# Editing a minibinder against a CYTH domain-containing protein

The target is a CYTH domain-containing protein from Bacillaceae.

Target sequence: MSQELEIEFKNMVSETDFKRLVDAFHLQVEDFQIQHNHYFDTENFLLKQAGCALRIREKNRTFELTLKEPAADGLLETNQEISQAEAKALLTSNAFPDGPVKKAIPYVITDLAELKPFGTLSTKRAEVDYKGGLLVFDHSLYLGREDYEIEYEAVERKSGEEIFKDFLKSYQLPLKQADNKVRRFYNEKLRQSAGDQ

Starting binder: ESLMERFERILREAPGLQELLRNPRFRREFEAAYAGFLARMAEDLADVGDDPEEMRRFERRGEEHLVLFIRVIMDRWRRRQ

Predicted structure:
């Protein structure tokens, strides 16, 4: 049964610790699946300034175009499955596919052709059943950087939190909480842009 | 009340916008950007069907996007000052 609430716990780990855990759980290269998140904005980052994010997620031969935007009651996601040809056209030719995402683009973006890919957040992910939940091994690559993260997706919050804390202790993993992957990605992009100014 | 009348009210009531519009450089930039906003919205209007509920959703999103547009344009101007 999928949860109505997503219950997850996260911890950043070093490359050495990540590889140690991969070995301990007998994970092979083929246990990792790759997803690519290609992010789009204008040169002046008008979508980000509007509180929005636009991406194509490429996973398992499927392509999903997503706009996240602020709304009165939080964040609104508009999701649209697109073909490989549509994804390629947007990535290489700025040809924006028709559909609900196009109509949701804030009108401060007056010319959709100005929306260009500015970076890709790629994640190699393996998942392992662990004590009734799911351990997630994430190796992220973005903008010339890499980092490593372990997540635990739990069925119940209290027991899940204890399981994850015990996991971290058992493998002598220092507590190192950080922003989610997307925030780390954007922070690095902004850092690189400030260095180029 | 028409959509355009609601837009005019949103512009009138936006905190600080009327003061900035007294600056001729800001006014020119704002008016050019607003014309682009309206042009994009007009393109999307062509795809709205005859369903009154669909029109109401379209108009509500237009108003939400106008509020966002105002904030973005004003914030960019202030950063340049």
């Amino acid at each position: 049964m999928s949860q109505e609430l997503e219950i997850e716990f996260k911890n950043m780990v070093s490359e050495t610790d990540f590889k140690r855990l991969v070995d301990a759980f007998h994970l092979q290269v083929e246990d990792f699946q790759i997803q690519h998140n290609h992010y789009f904005d204008t040169e002046n980052f008008l979508l980000k300034q509007a509180g929005c994010a636009l991406r194509i997620r490429e996973k398992n031969r499927t392509f999903e175009l997503t706009l996240k935007e602020p709304a009165a009651d939080g964040l609104l996601e508009t999701n649209q499955e697109i073909s490989q040809a549509e994804a390629k056209a947007l990535l290489t030719s700025n040809a924006f596919p028709d559909g609900p995402v196009k109509k949701a683009i804030p009108y401060v973006i007056t010319d959709l052709a100005e929306l260009k890919p500015f970076g890709t957040l790629s994640t190699k992910r393996a998942e392992v059943d662990y004590k009734g939940g799911l351990l997630v091994f994430d190796h992220s690559l973005y903008l010339g950087r890499e980092d490593y993260e372990i997540e635990y997706e739990a069925v119940e919050r209290k027991s899940g939190e204890e399981i994850f804390k015990d996991f971290l202790k058992s493998y002598q993993l220092p507590l190192k909480q950080a922003d989610n992957k997307v925030r780390r990605f954007y922070n690095e992009k902004l850092r690189q842009s400030a260095g180029d100014q | 009340e028409s959509l355009m009348e609601r837009f005019e009210r949103i512009l009138r009531e936006a905190p600080g916008l009327q003061e900035l519009l007294r600056n001729p450089r800001f006014r020119r930039e704002f008016e050019a950007a607003y014309a682009g906003f309206l042009a994009r919205m007009a393109e999307d209007l062509a795809d709205v069907g005859d369903d009154p509920e669909e029109m109401r959703r379209f108009e509500r999103r237009g108003e939400e996007h106008l509020v966002l547009f105002i904030r973005v344009i004003m914030d960019r101007w202030r950063r340049r000052q």

Every structure here, and every verdict on whether an edit helps, harms or leaves binding alone, comes from computation rather than measurement.

## 1. D47W

Binder D47, in helix 3, rests against target K103 and is replaced by tryptophan. The variant comes out far behind the starting design in the prediction. It cannot be placed reliably on the target, so its contacts are unknown. A bulky, neutral ring may be a poor substitute for a small acid beside a lysine.

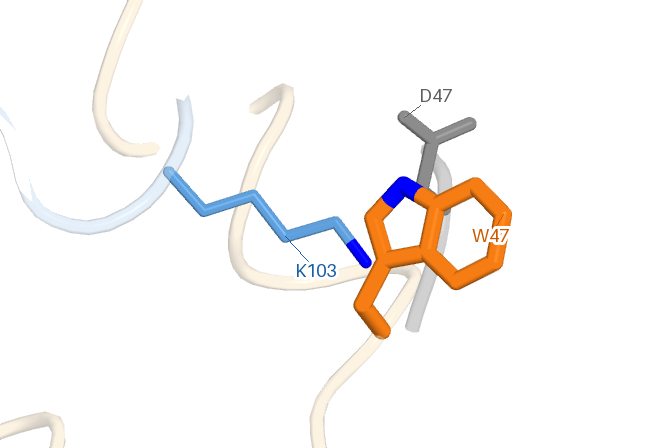
D47W beside target K103, with the old side chain in gray, the new one in orange and target residues in blue. Each close-up shows one of several predicted models, with close polar atoms joined by dashes; some don't hold up in repeat predictions, and the text doesn't count them.

## 2. R40P

Proline replaces helix 3's R40, which hydrogen-bonds to the target backbone at I105, P106 and I109 and lies against I105, Y107 and T110. The edit is predicted to weaken binding greatly, and no trustworthy bound arrangement emerges. Proline cannot donate those hydrogen bonds and may also distort the helix.

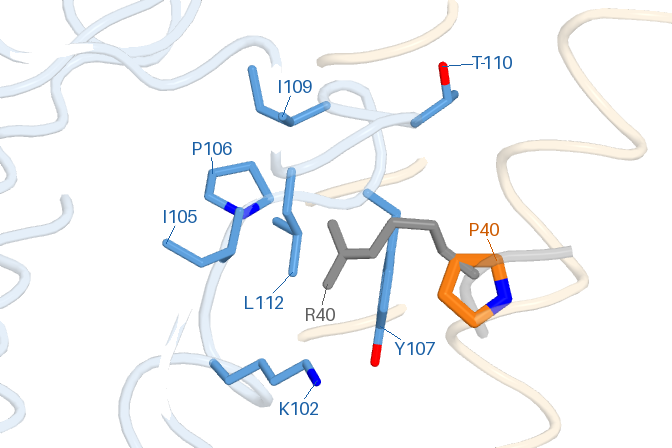
R40P with target residues including I105, P106, Y107 and I109.

## 3. D44K

Binder D44, one helical turn along, touches and hydrogen-bonds to target Y107. With lysine here, the variant ranks lower. Its position on the target is uncertain, but losing a short hydrogen-bond acceptor beside the tyrosine is a plausible cause.

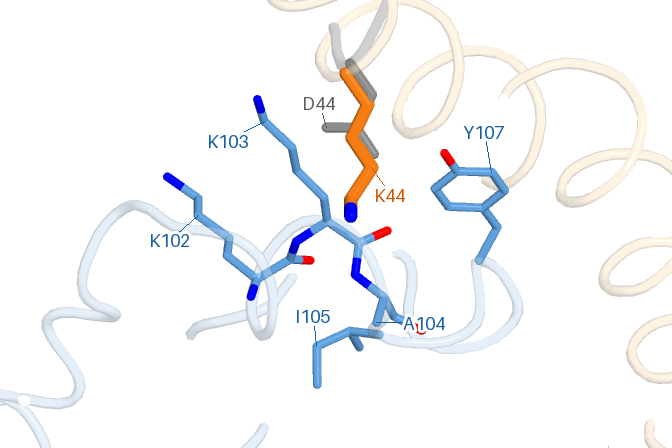
D44K laid onto the earlier design's pose, near target K103 and Y107.

## 4. A39R

Helix 3's A39, which has no consistent target contact, becomes arginine. The modelled interaction gets stronger, and this variant replaces the starting design as the incumbent, the base for further edits. R39 only grazes target T110. Its longer reach may help, though so light a contact explains little.

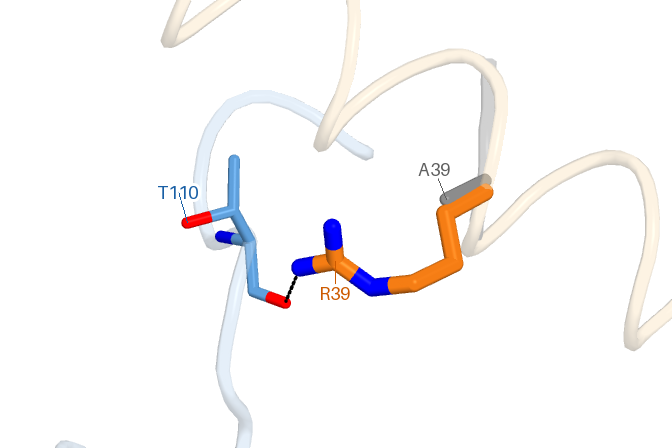
A39R beside target T110.

## 5. D47Y

In the incumbent, binder D47 forms a salt bridge with target K103. The tyrosine variant is predicted to bind more weakly and is set aside. Y47 merely brushes the lysine. Both aromatic replacements remove the negative charge and add bulk, suggesting that a small acid suits this position.

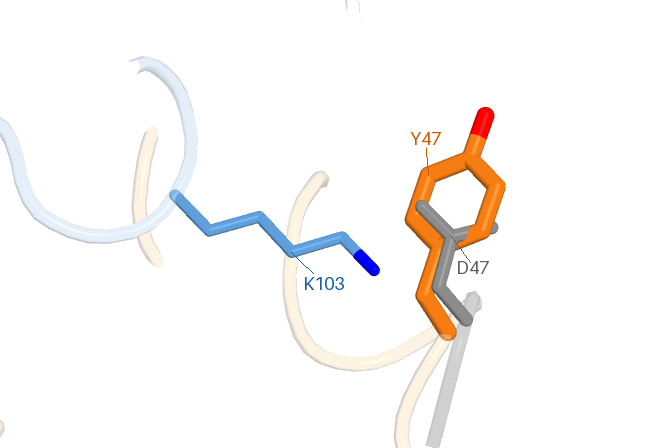
D47Y beside target K103.

## 6. L68E

Glutamate replaces L68, a helix 4 residue nestled against target A50 and P106. The variant comes out behind in the prediction. E68 keeps only a faint contact with A50, while binder R71 gains a hydrogen bond to the backbone of target Q49. That bond apparently cannot offset trading nonpolar packing for a charge that prefers water.

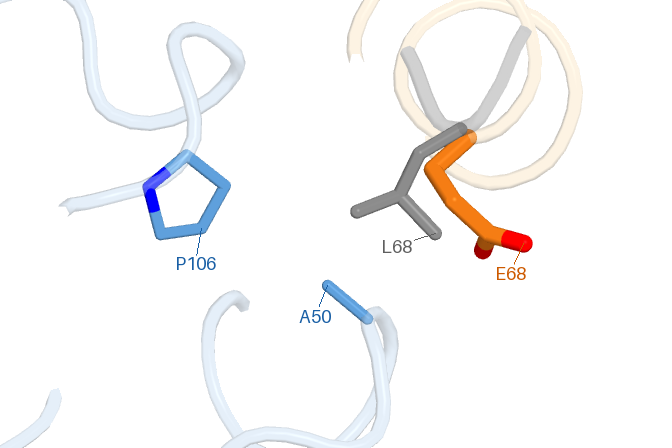
L68E with target A50 and P106.

## 7. R76S

Further along helix 4, R76 leans on target L46 and is shortened to serine. This is predicted to strengthen binding, so R76S joins A39R in the incumbent.

S76 lightly touches target N44, L46 and Q49. Elsewhere, binder R61 gives up a salt bridge with target E69 and gains hydrogen bonds to target Y107 and the K103 backbone. Removing the long, charged side chain may let the helix settle differently, so the benefit need not come from serine's own contacts.

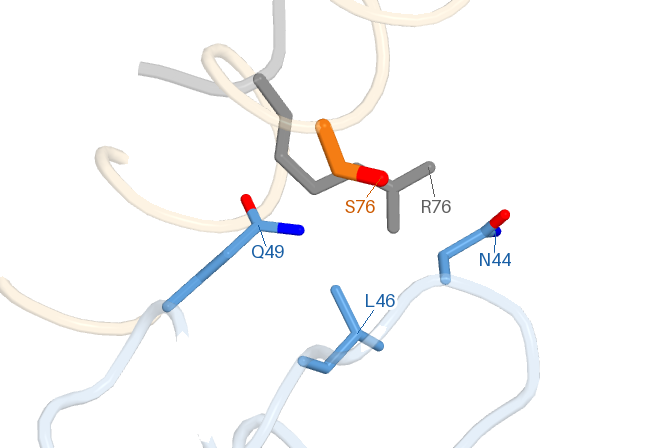
R76S with target N44, L46 and Q49.

## 8. H65Q

Helix 4's H65 sits against target P106 and Y107. With glutamine in its place, the variant ranks higher and becomes the incumbent. Q65 preserves that packing and adds a hydrogen bond to the Y107 backbone. Its flexible amide probably reaches a partner that the rigid histidine ring is poorly placed to meet.

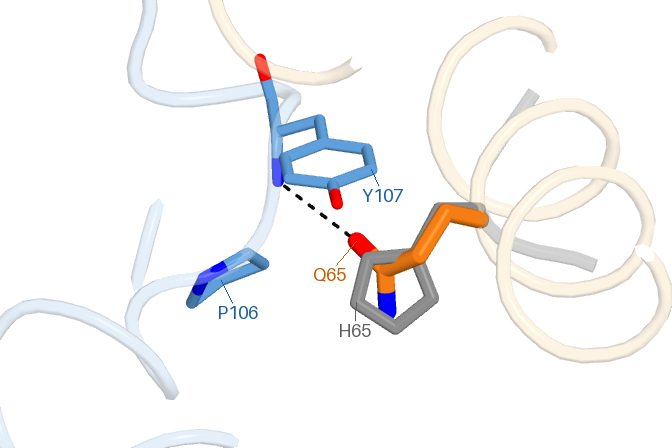
H65Q with target P106 and Y107.

## 9. R40M

Binder R40 still hydrogen-bonds to the target loop's backbone and now contacts I105, Y107, T110 and L112. With methionine, the modelled interaction gets much weaker, and arginine stays.

M40 lies against target Y107, T110 and L112, but the backbone bonds vanish. Binder R61 gains packing with target Y107, and binder V72 loses target L46. Because methionine suits helices and keeps much of the packing, this result points to arginine's hydrogen-bonding tip more clearly than the proline result does.

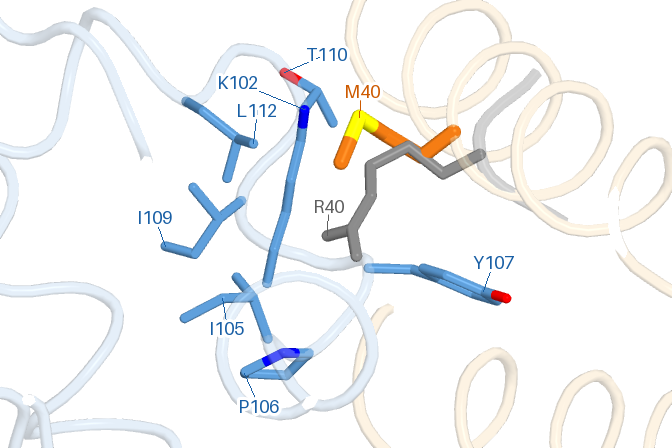
R40M with target residues including I105, P106, Y107, I109, T110 and L112.

## 10. R78F

R78, in helix 4, has no lasting contact with the target and becomes phenylalanine. The variant ranks about level with the incumbent and is not kept. F78 finds no steady partner either, which probably explains why so large a chemical change matters so little.

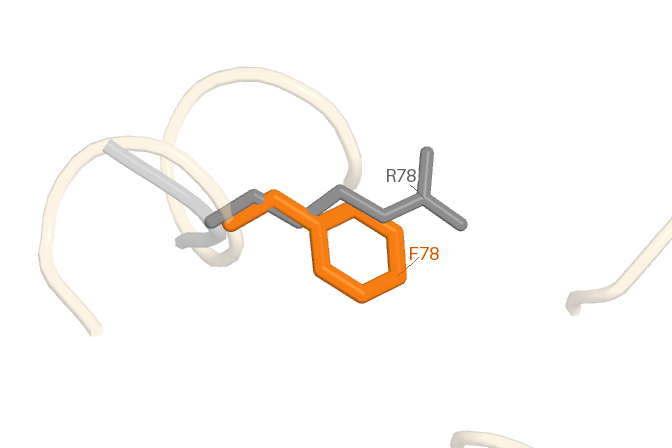
R78F, with no target residue close enough to be drawn.

## 11. D75N

Helix 4's D75, which just brushes target Q49, is exchanged for its neutral counterpart, asparagine. Predicted binding is essentially unchanged, and the incumbent stands. N75 makes the same glancing contact, so the charge seems unimportant here.

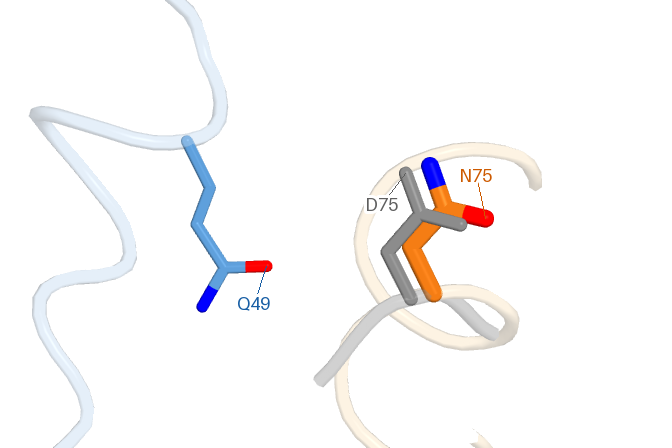
D75N beside target Q49.

## 12. R79T

Near the end of helix 4, R79 also skims target Q49. A threonine variant comes out about even in the prediction and is not carried forward. T79 has no consistent target contact, suggesting that the original touch contributes little.

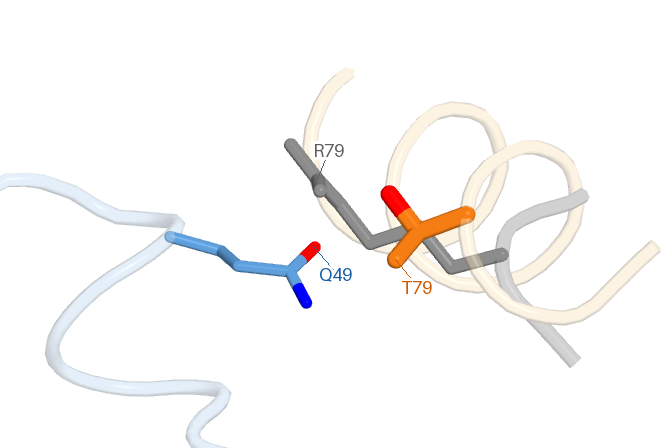
R79T near target Q49.

## 13. M41L

Leucine replaces M41, which presses against target Y107 from helix 3. The modelled interaction holds steady, and methionine stays. L41 meets the same tyrosine, so either nonpolar side chain appears able to do the job.

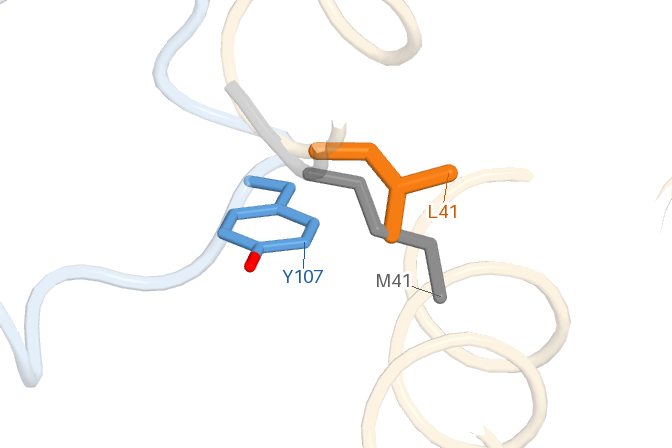
M41L beside target Y107.

## 14. L68M

Binder L68, in contact with target A50 in the incumbent, becomes methionine. The variant is predicted to bind about as tightly, so leucine remains. M68 reaches both A50 and P106. Read alongside L68E, this suggests that nonpolar character matters more here than exact shape.

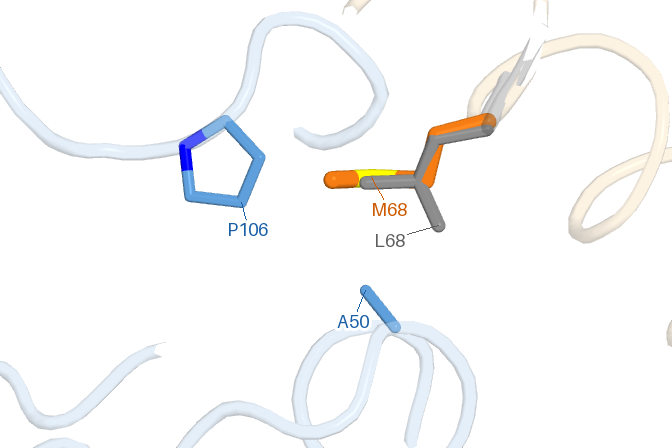
L68M with target A50 and P106.

## 15. S76L

Binder S76 makes only light contact with target N44, L46 and Q49. Changing it to leucine leaves the ranking much the same, and serine is retained. L76 settles against N44, while binder V72 loses its contact with L46. The gain and loss may cancel.

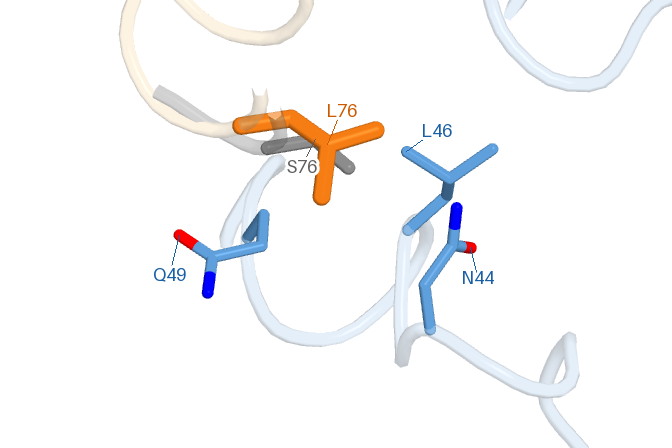
S76L with target N44, L46 and Q49.

## 16. R61I

Helix 4's R61, hydrogen-bonded to target Y107, becomes isoleucine. The edit is predicted to make little difference to binding and is not adopted. I61 has no stable target contact, so the arginine's bond appears dispensable, perhaps because binder D44 and Q65 already engage that tyrosine.

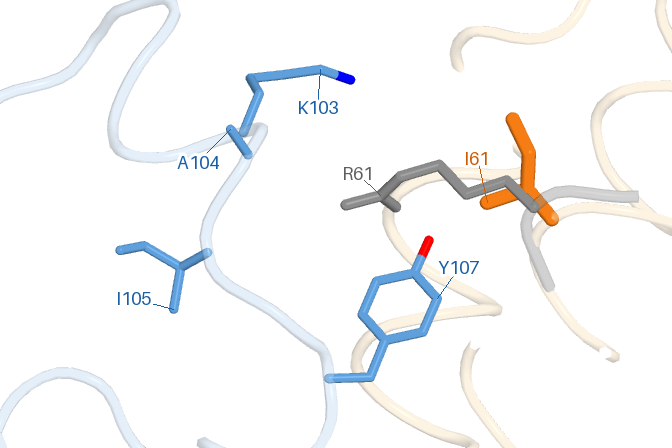
R61I with target K103, A104, I105 and Y107.

## 17. S76Q

Glutamine now replaces binder S76, at the fringe of target N44, L46 and Q49. The prediction is roughly a tie, leaving the incumbent in place.

Q76 hydrogen-bonds to the side chain and backbone of N44 and lies against N44 and L46, but binder V72 again loses L46. Since serine, leucine and glutamine fare alike, the earlier gain at this position probably owes more to removing arginine than to the particular replacement.

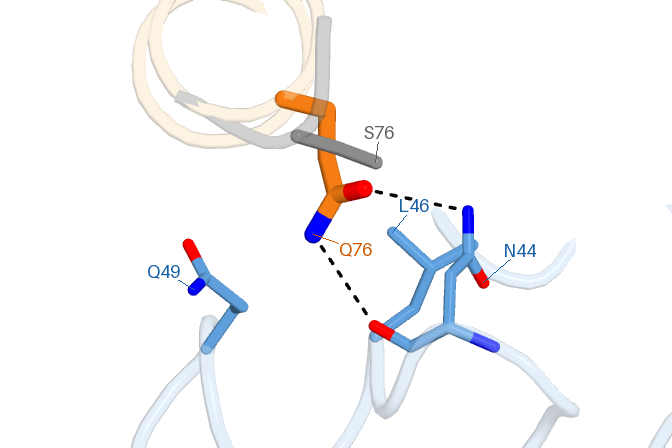
S76Q with target N44, L46 and Q49.

## The resulting design and what the target favors

The best design carries A39R, H65Q and R76S, and is predicted to bind far more tightly than the start, with a confidently modelled interface.

Final binder: ESLMERFERILREAPGLQELLRNPRFRREFEAAYAGFLRRMAEDLADVGDDPEEMRRFERRGEEQLVLFIRVIMDSWRRRQ

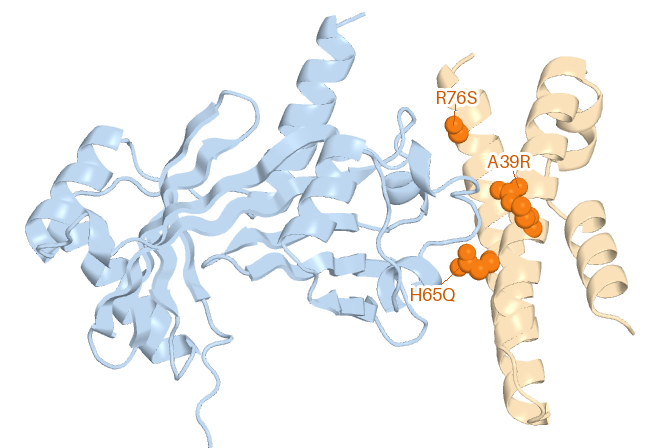
The whole final complex, with the target in pale blue, the binder in pale orange and the side chains changed by A39R, H65Q and R76S as orange spheres.

The predictions favor a binder that grips the target loop from I105 to T110 by both its backbone and its side chains. Arginine at binder position 40 appears central, donating hydrogen bonds to that backbone. Glutamine at 65 adds a bond to the Y107 backbone, and in the final model arginine at 39 bonds to the T110 backbone. Aspartates are favored at 44, facing target Y107, and at 47, pairing with target K103.

Nonpolar packing surrounds these polar contacts. Binder F37 and M41 meet target Y107, binder F69, V72 and I73 cover target V108, and binder L68 rests on target A50, with V72 also reaching target L46, Q49 and A50. Leucine and methionine serve about equally at 41 and 68, while the case for positions 37, 69, 72 and 73 rests on modelled contacts alone. At 76, each neutral side chain tried is acceptable.

The predictions disfavor proline or methionine at 40, charge reversal at 44, large aromatics at 47, an acid at 68 and arginine at 76. They are largely indifferent to the edits tried at 61, 75, 78 and 79.